Learning nanobody design on a bacterial Hsp20

The target is an Hsp20/alpha crystallin family protein from Bacillota, one of the small heat shock proteins.

Target sequence: MTSKFDFFPRPNALVELLRMLDDNAPFRYRRVPVDVHETGQEVVVEADLPGWKKEALSLRLAGRVLHISGTRKVGEQTGQDYFRSERRLSEFNEEVELPATVLDQNIKARLEQGVLVIRLQKAQREEGQEIVIE

Starting nanobody: QVQLVESGGGSAQPGGSLRLSCAVSGSKFIDYLVGWFRQAPGKQRELVARIQVLFEDTNYADSVKGRFTISRDNGWNTVYLQSNSLKPEDSAVYYCNVDIPDALLGVTYDYWGQGTQVTVSS

Predicted complex (target, then binder):
């Protein structure tokens, strides 16, 4: 092992240090709250995206990871100085690990009242195939 | 690599129906825009109908509202244009278009099919 790596903060420690140096944005590196749960045949992902439009989002599925990203312009009214600015997230990229393998088909989504809800079908071991085991 | 396969073109009588299909493969993005455009001889290509495949938001040209329906299959990898009550004015080459916005890179990938002829006899 190398002793040089002991002199550098680990990535989590660096993020915590940056938060300590920036009291105005304590969770800038965790920008989009996300919940994930399962319901029978589905995995459901819910993300808080207030003020985002569907057109500003990109969604990509890679294996068991759902990538949710967005880019938008904020502060289009130029010349305003903000004394506190926590709502004006201009970009994000969330990598959401799913608790089960999912199909890349029959994915349904809604963006309503600032909440993105994505429903993914689990890749299944068919119980109804009536496979003779022996 | 995104690939498009168009089908369903052909001839119809006035008042008849055709269903155009656009099969989209090779995209890692699960939401993108699929549109049908058409171009008659001597005219500019115009939007006919468009669907945002994940959210199923649709838009139609005024000239086809109530007669044409854009939809996707259950797997959302094939987009259909159901064209009812066809008129001779609907005769054109119909093109499938796929726009894939990549918000992280700030670009839009744009793909076009080769086109399929729709002819409505008069």
């Amino acid at each position: 092992m190398t002793s040089k790596f002991d002199f550098f903060p680990r990535p989590n420690a660096l993020v915590e240090l940056l938060r300590m140096l920036d009291d105005n944005a304590p969770f800038r590196y965790r920008r989009v709250p996300v919940d994930v749960h399962e319901t029978g045949q589905e995995v459901v992902v819910e993300a808080d995206l207030p003020g985002w439009k569907k057109e500003a989002l990109s969604l990509r599925l890679a294996g068991r990871v759902l990538h949710i990203s967005g880019t938008r312009k904020v502060g289009e009214q130029t010349g305003q100085d903000y004394f506190r600015s926590e709502r004006r997230l201009s970009e994000f990229n969330e990598e959401v690990e799913l608790p089960a393998t999912v199909l890349d088909q029959n994915i349904k989504a809604r963006l309503e009242q600032g909440v993105l809800v994505i429903r993914l079908q689990k890749a299944q071991r068919e119980e109804g195939q009536e496979i003779v085991i022996e | 690599q995104v690939q498009l396969v168009e089908s369903g073109g052909g001839s119809a009588q006035p008042g008849g129906s055709l269903r155009l299909s656009c099969a989209v493969s090779g995209s890692k993005f699960i939401d993108y825009l699929v549109g049908w455009f058409r171009q008659a001889p001597g005219k500019q290509r115009e939007l006919v109908a468009r669907i945002q495949v994940l959210f199923e938001d649709t838009n139609y040209a005024d000239s086809v509202k109530g007669r044409f329906t854009i939809s996707r299959d259950n797997g959302w990898n094939t987009v259909y244009l159901q064209s009812n009550s066809l008129k001779p004015e609907d005769s054109a080459v119909y093109y499938c278009n796929v726009d894939i916005p990549d918000a992280l890179l700030g670009v839009t990938y744009d793909y076009w099919g080769q086109g399929t002829q729709v002819t409505v006899s008069s």

The site centres on the target strand from Leu57 to Leu61 and the short helix before it, Lys54 to Ala56. It also takes in the hydrophobic residues Ile107, Ala109 and Leu116, and a more polar surface formed by Ser69, Gly70, Thr71 and Asn93. Numbering runs sequentially along each chain and follows no antibody scheme.

All structures and effects on binding here come from computational prediction, not measurement. Each mutant is made from the working design, the best so far, and compared with it.

Problem: What happens when the starting nanobody changes aspartate 31 to asparagine in CDR1 and aspartate 99 to asparagine in CDR3?

Solution: Predicted binding is improved. The binder's Asp31 only grazes target Leu59, whereas Asn31 hydrogen bonds to the backbone of target Leu57 and Leu59 and rests against Ser58 and Leu59. An amide can donate hydrogen bonds to a strand's carbonyls, which a carboxylate cannot. Position 99 has no lasting target contact in either form, so Asn31 is the likelier cause, though it is not tested alone. Both substitutions enter the working design.

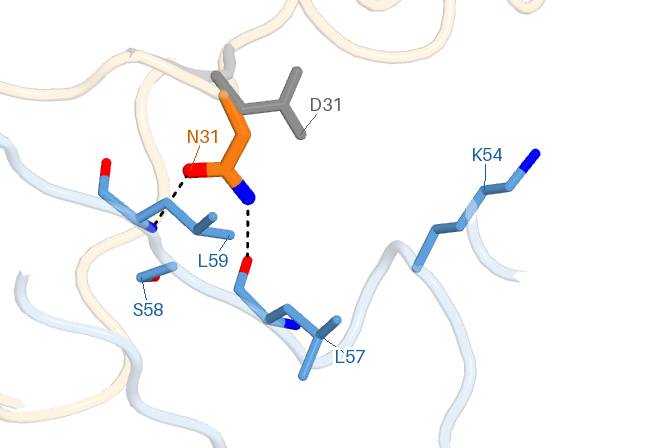
Aspartate 31 to asparagine, with the old side chain in gray, the new one in orange, and target Lys54, Leu57, Ser58 and Leu59 in blue. Each close-up shows one of several predicted models, with close polar atoms joined by dashes; the discussion ignores those that don't recur across predictions.

Problem: How does isoleucine 30 to leucine, in CDR1, fare?

Solution: It is predicted to be harmless, with no clear gain. Both isomers pair backbone to backbone with target Leu59 and lie against Leu59 and Ile107. Leucine also reaches target Leu61, but the binder's Phe29 and Ala103 lose contacts with target Ser58, which may cancel any benefit. The working design keeps Ile30.

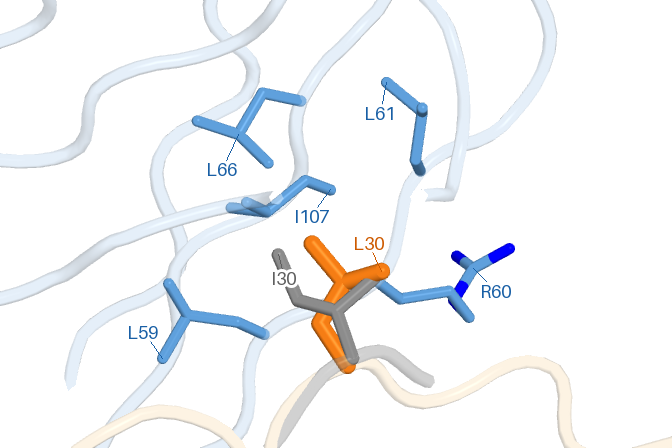
Isoleucine 30 to leucine, with target Leu59, Leu61 and Ile107.

Problem: What does leucine 54 to methionine do in CDR2?

Solution: It is expected to hurt badly. Methionine meets the same target residues as leucine, Leu59, Ile107 and Ala109, so the local contacts do not explain the drop. Elsewhere, the binder's Lys28 loses its backbone hydrogen bond to target Leu61, and its Phe29 and Trp76 part from target Ser58 and Ile107, respectively. Perhaps the longer, unbranched chain changes how the nanobody sits. Leu54 stays.

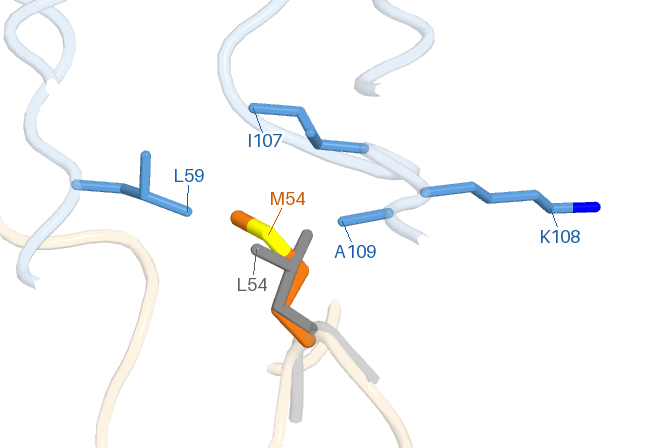
Leucine 54 to methionine, with target Leu59, Ile107 and Ala109.

Problem: What follows from aspartate 57 to serine, also in CDR2?

Solution: Predicted binding is reduced. The binder's Asp57 forms a salt bridge with Lys54 on the target helix. Serine still hydrogen bonds to that lysine, but a neutral hydroxyl probably cannot replace the attraction of opposite charges. Asp57 is retained.

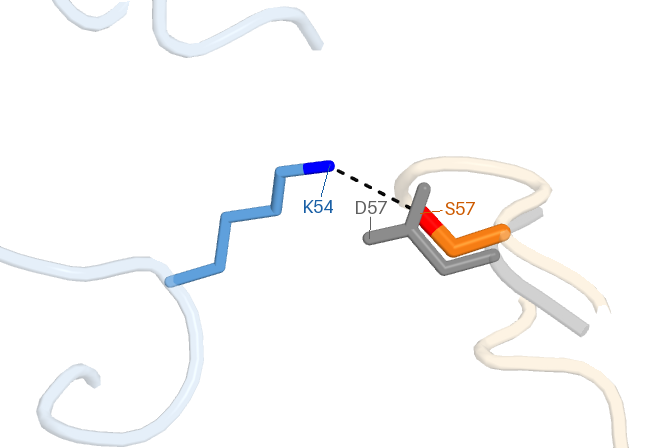
Aspartate 57 to serine, with target Lys54.

Problem: How does CDR1 respond to isoleucine 30 to tryptophan together with asparagine 31 to leucine?

Solution: This mutant is expected to be a far weaker binder. It cannot be placed reliably on the target, so there are no new contacts to read. Tryptophan may be too bulky for the space by target Leu59 and Ile107, and leucine's side chain cannot make asparagine's hydrogen bonds. Either could be responsible, and neither is kept.

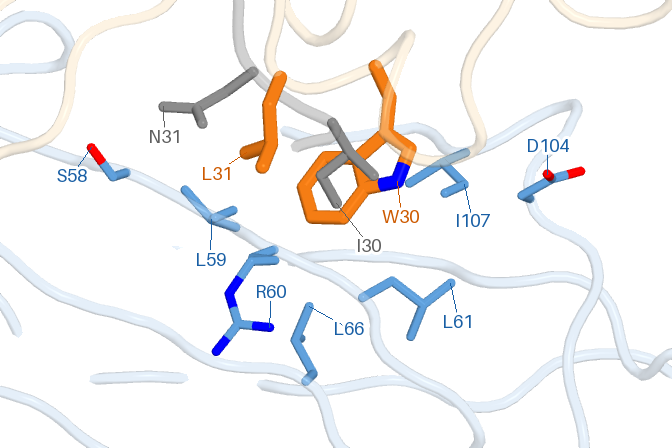
Isoleucine 30 to tryptophan and asparagine 31 to leucine, overlaid on the earlier design's pose, with target Ser58, Leu59, Leu61 and Ile107.

Problem: What about phenylalanine 29 to leucine with isoleucine 30 to alanine, in the same loop?

Solution: The pair is predicted to be very harmful. The binder's Leu29 keeps target Arg60 but loses Ser58, while its Ala30 merely brushes target Leu59, without the backbone hydrogen bond or the contact with Ile107. The nanobody shifts and finds new contacts, including a salt bridge from its Lys28 to target Asp104, but its Lys28 and Asn31 each lose a hydrogen bond to the central strand. The larger side chains probably help hold CDR1 in register, and both remain.

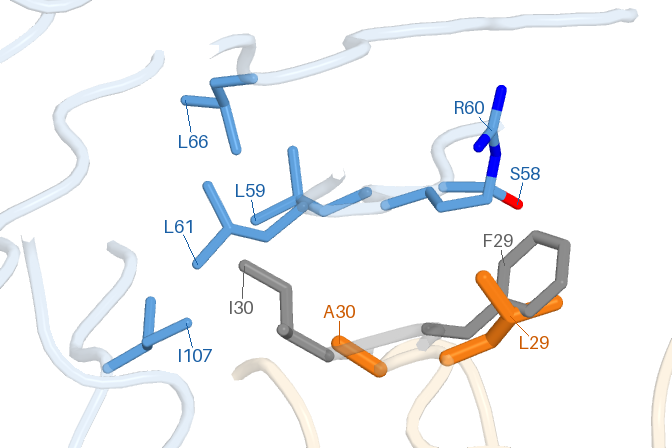
Phenylalanine 29 to leucine and isoleucine 30 to alanine, with target Ser58, Leu59, Arg60 and Ile107.

Problem: What is the effect of lysine 28 to methionine in CDR1?

Solution: It is expected to reduce affinity sharply. The binder's Lys28 lies against target Arg60, despite their shared positive charge, and pairs with the backbone of target Leu61. Methionine removes the charge but hardly reaches either residue. The binder's Asn31 also lets go of target Leu59, and its Leu54 of target Ile107. The cost seems to lie in this loosened strand pairing, though why methionine loosens it here is unclear. The mutant is set aside.

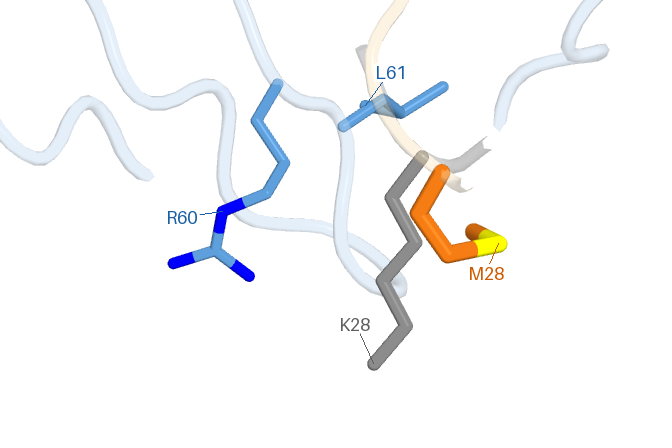
Lysine 28 to methionine, with target Arg60 and Leu61.

Problem: How does lysine 28 to threonine fare alongside glutamine 52 to aspartate in CDR2?

Solution: Together they are expected to help. The binder's Thr28 keeps both the contact with target Arg60 and the backbone bond to Leu61, without placing like charges side by side. Position 52 has no persistent target contact before or after, and the binder's framework Trp76 leaves target Ile107. Relief of repulsion with the pairing intact is a plausible reason, but the two substitutions are not separated. Both are carried forward.

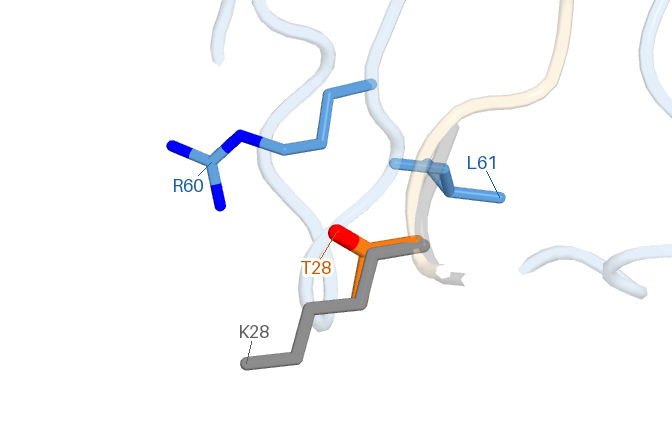
Lysine 28 to threonine, with target Arg60 and Leu61.

Problem: What comes of phenylalanine 29 to glutamate in CDR1 plus phenylalanine 55 to tyrosine in CDR2?

Solution: Predicted binding is greatly reduced. The binder's Glu29 stays against target Arg60 and trades packing at Ser58 for a hydrogen bond. Its Tyr55 touches target Lys54, Ala109, Arg110 and Leu116, just as phenylalanine does. Despite some new packing elsewhere, the binder's Pro101 and Ala103 both lose their backbone hydrogen bonds to target Ser58. Glutamate may compete for that serine, though a cost from the tyrosine hydroxyl cannot be excluded. Both phenylalanines stay.

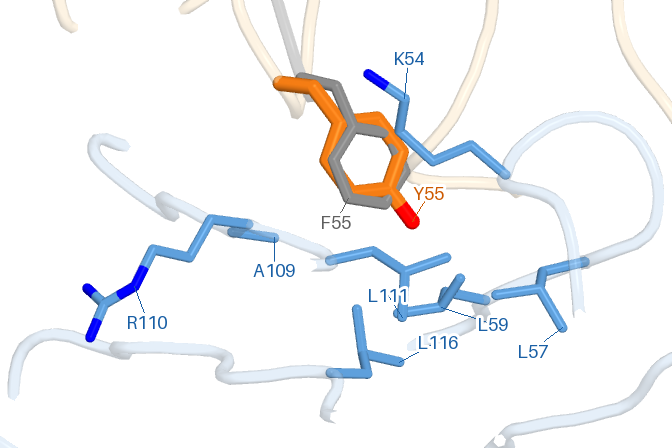
Phenylalanine 55 to tyrosine, with target Lys54, Ala109, Arg110 and Leu116.

Problem: What if CDR2 takes both phenylalanine 55 to methionine and aspartate 57 to serine?

Solution: A much weaker binder is expected. Its Met55 holds target Lys54 and Ala109 but misses Arg110 and Leu116, and its Ser57 again replaces the salt bridge with a hydrogen bond. The serine alone costs less in an earlier working design, which suggests that losing the broad aromatic ring adds to the damage. Neither is adopted.

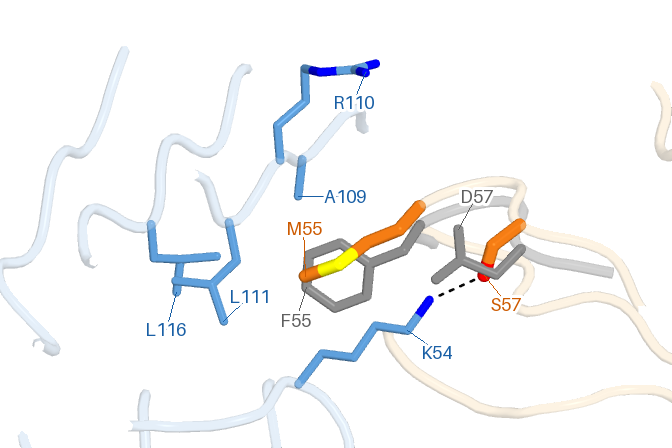
Phenylalanine 55 to methionine and aspartate 57 to serine, with target Lys54, Ala109, Arg110 and Leu116.

Problem: What does proline 101 to leucine do in CDR3?

Solution: It is expected to enhance affinity. The binder's Leu101 preserves the backbone hydrogen bond to target Ser58 and adds packing against Ala56 and Thr71. Nearby, the binder's Ala103 exchanges its hydrogen bond to target Thr71 for packing. The gain may come from a side chain that reaches the target helix, or from freeing the loop of proline's rigid ring. Leu101 joins the working design.

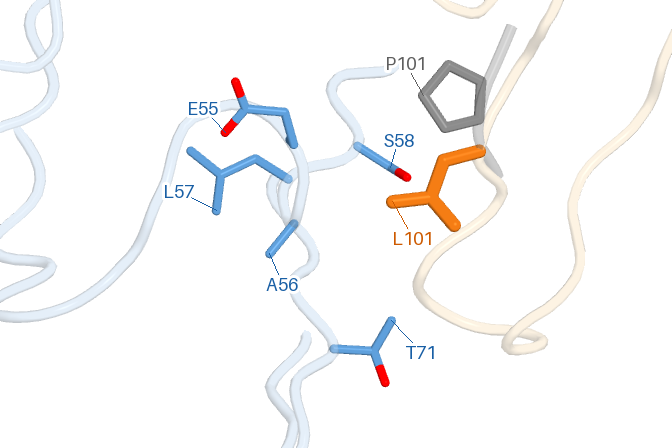
Proline 101 to leucine, with target Ala56, Ser58 and Thr71.

Problem: How does alanine 103 to tyrosine, further along CDR3, turn out?

Solution: It is predicted to be strongly harmful. Tyrosine covers the same target residues, Ser69, Gly70 and Thr71, but loses the backbone hydrogen bond to Ser58. The binder's Phe29 also separates from target Ser58, and its Leu104 from target Asn93. A small residue probably lets the loop lie close to the strands, and Ala103 is kept.

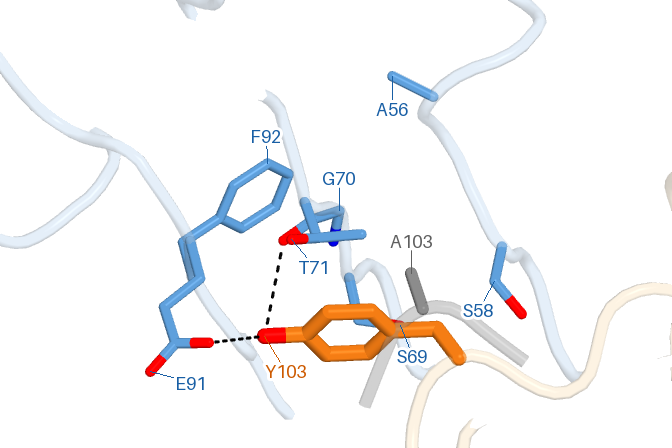
Alanine 103 to tyrosine, with target Ser58, Ser69, Gly70 and Thr71.

Problem: What results from phenylalanine 55 to isoleucine in CDR2 with leucine 104 to phenylalanine in CDR3?

Solution: The combination is expected to hurt. The binder's Ile55 touches only target Lys54, giving up Ala109, Arg110 and Leu116, while its Phe104 meets target Asn93 as leucine does. Lost coverage at position 55 is the likelier cause, although it is not isolated. The working design stands.

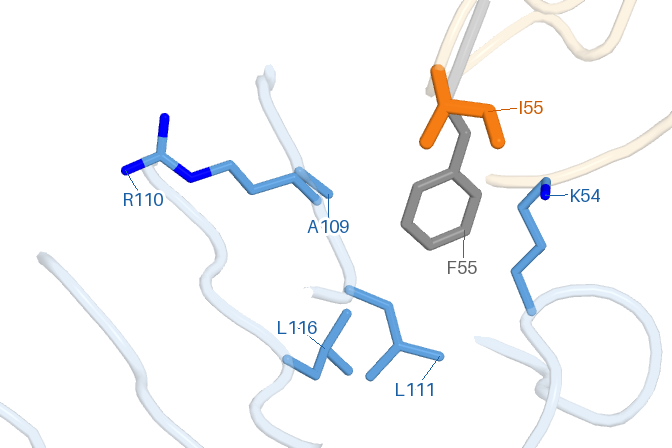
Phenylalanine 55 to isoleucine, with target Lys54, Ala109, Arg110 and Leu116.

Problem: What about threonine 28 to methionine in CDR1 with leucine 104 to valine in CDR3?

Solution: Predicted binding is essentially unchanged. The binder's Val104 still touches target Asn93. This time its Met28 keeps target Arg60 and the backbone bond to Leu61, and also reaches Ala62. The contrast with the earlier Met28 mutant suggests that the surrounding sequence matters, and that methionine is tolerated when the backbone pairing survives. Thr28 and Leu104 remain.

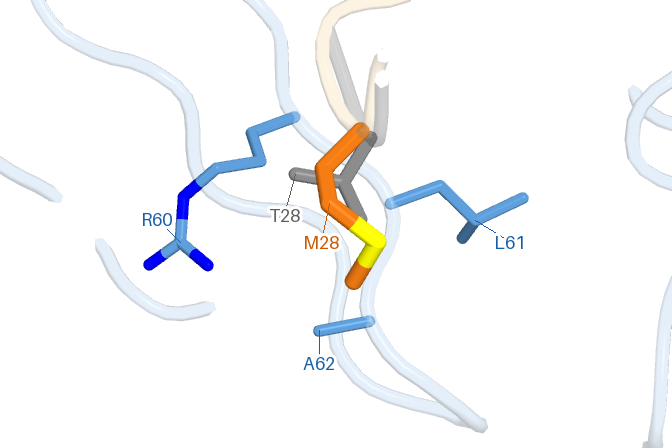
Threonine 28 to methionine, with target Arg60, Leu61 and Ala62.

Problem: What is the effect of leucine 101 to lysine in CDR3?

Solution: It is expected neither to help nor to hurt. Lysine keeps the backbone bond to target Ser58 and swaps packing against Ala56 and Thr71 for a hydrogen bond to the backbone of target Glu55. These appear to be comparable ways of reaching the helix. The working design keeps Leu101.

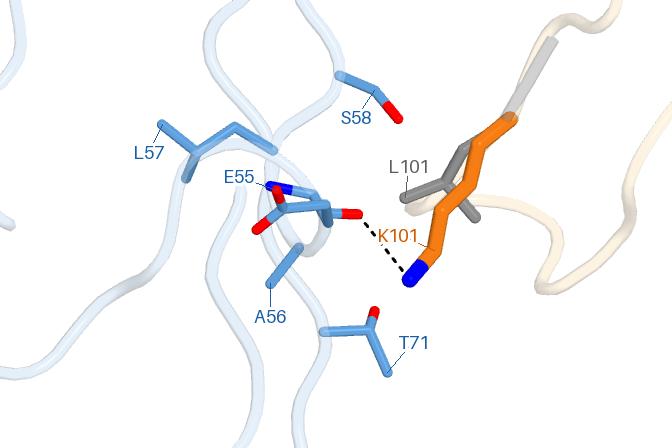
Leucine 101 to lysine, with target Glu55, Ala56, Ser58 and Thr71.

The best design overall combines lysine 28 to threonine, aspartate 31 to asparagine, glutamine 52 to aspartate, aspartate 99 to asparagine and proline 101 to leucine. It is expected to be a far stronger binder than the starting nanobody, and its interface is predicted with confidence.

Final sequence: QVQLVESGGGSAQPGGSLRLSCAVSGSTFINYLVGWFRQAPGKQRELVARIDVLFEDTNYADSVKGRFTISRDNGWNTVYLQSNSLKPEDSAVYYCNVNILDALLGVTYDYWGQGTQVTVSS

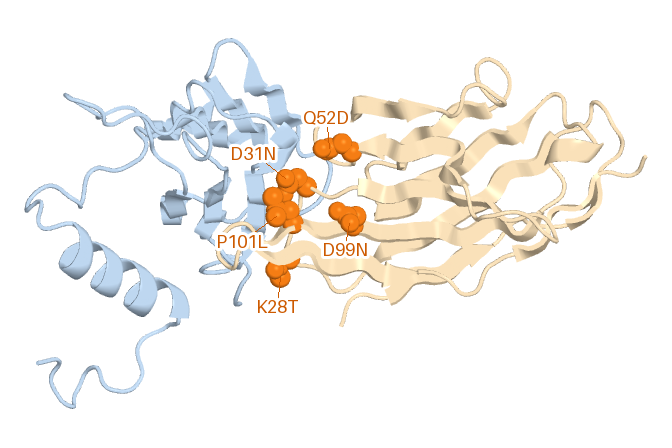
The whole final complex, with the target in pale blue, the binder in pale orange and the side chains that differ from the start as orange spheres.

The predictions favor a binder whose CDR1 pairs closely with the target strand from Leu57 to Leu61. In the binder, that means a residue at 28 that preserves the backbone bond, such as uncharged threonine, along with phenylalanine at 29, isoleucine or leucine at 30, and a hydrogen-bonding amide at 31. In CDR2 they favor leucine at 54 and phenylalanine at 55 on the hydrophobic surface around target Ala109, with aspartate at 57 facing target Lys54. In CDR3 they favor leucine or lysine at 101 and a small residue at 103, with both backbones bonded to target Ser58, while binder position 104 seems more forgiving.

The predictions argue against methionine at binder position 54, losing the ring at 55 or the charge at 57, and bulk at 103. On the less direct evidence of paired substitutions, they also discourage an acid at 29 and large changes of size at 30. Above all, they favor keeping the hydrogen bonds along the target's central strand, whose loss accompanies most of the steepest drops in predicted binding.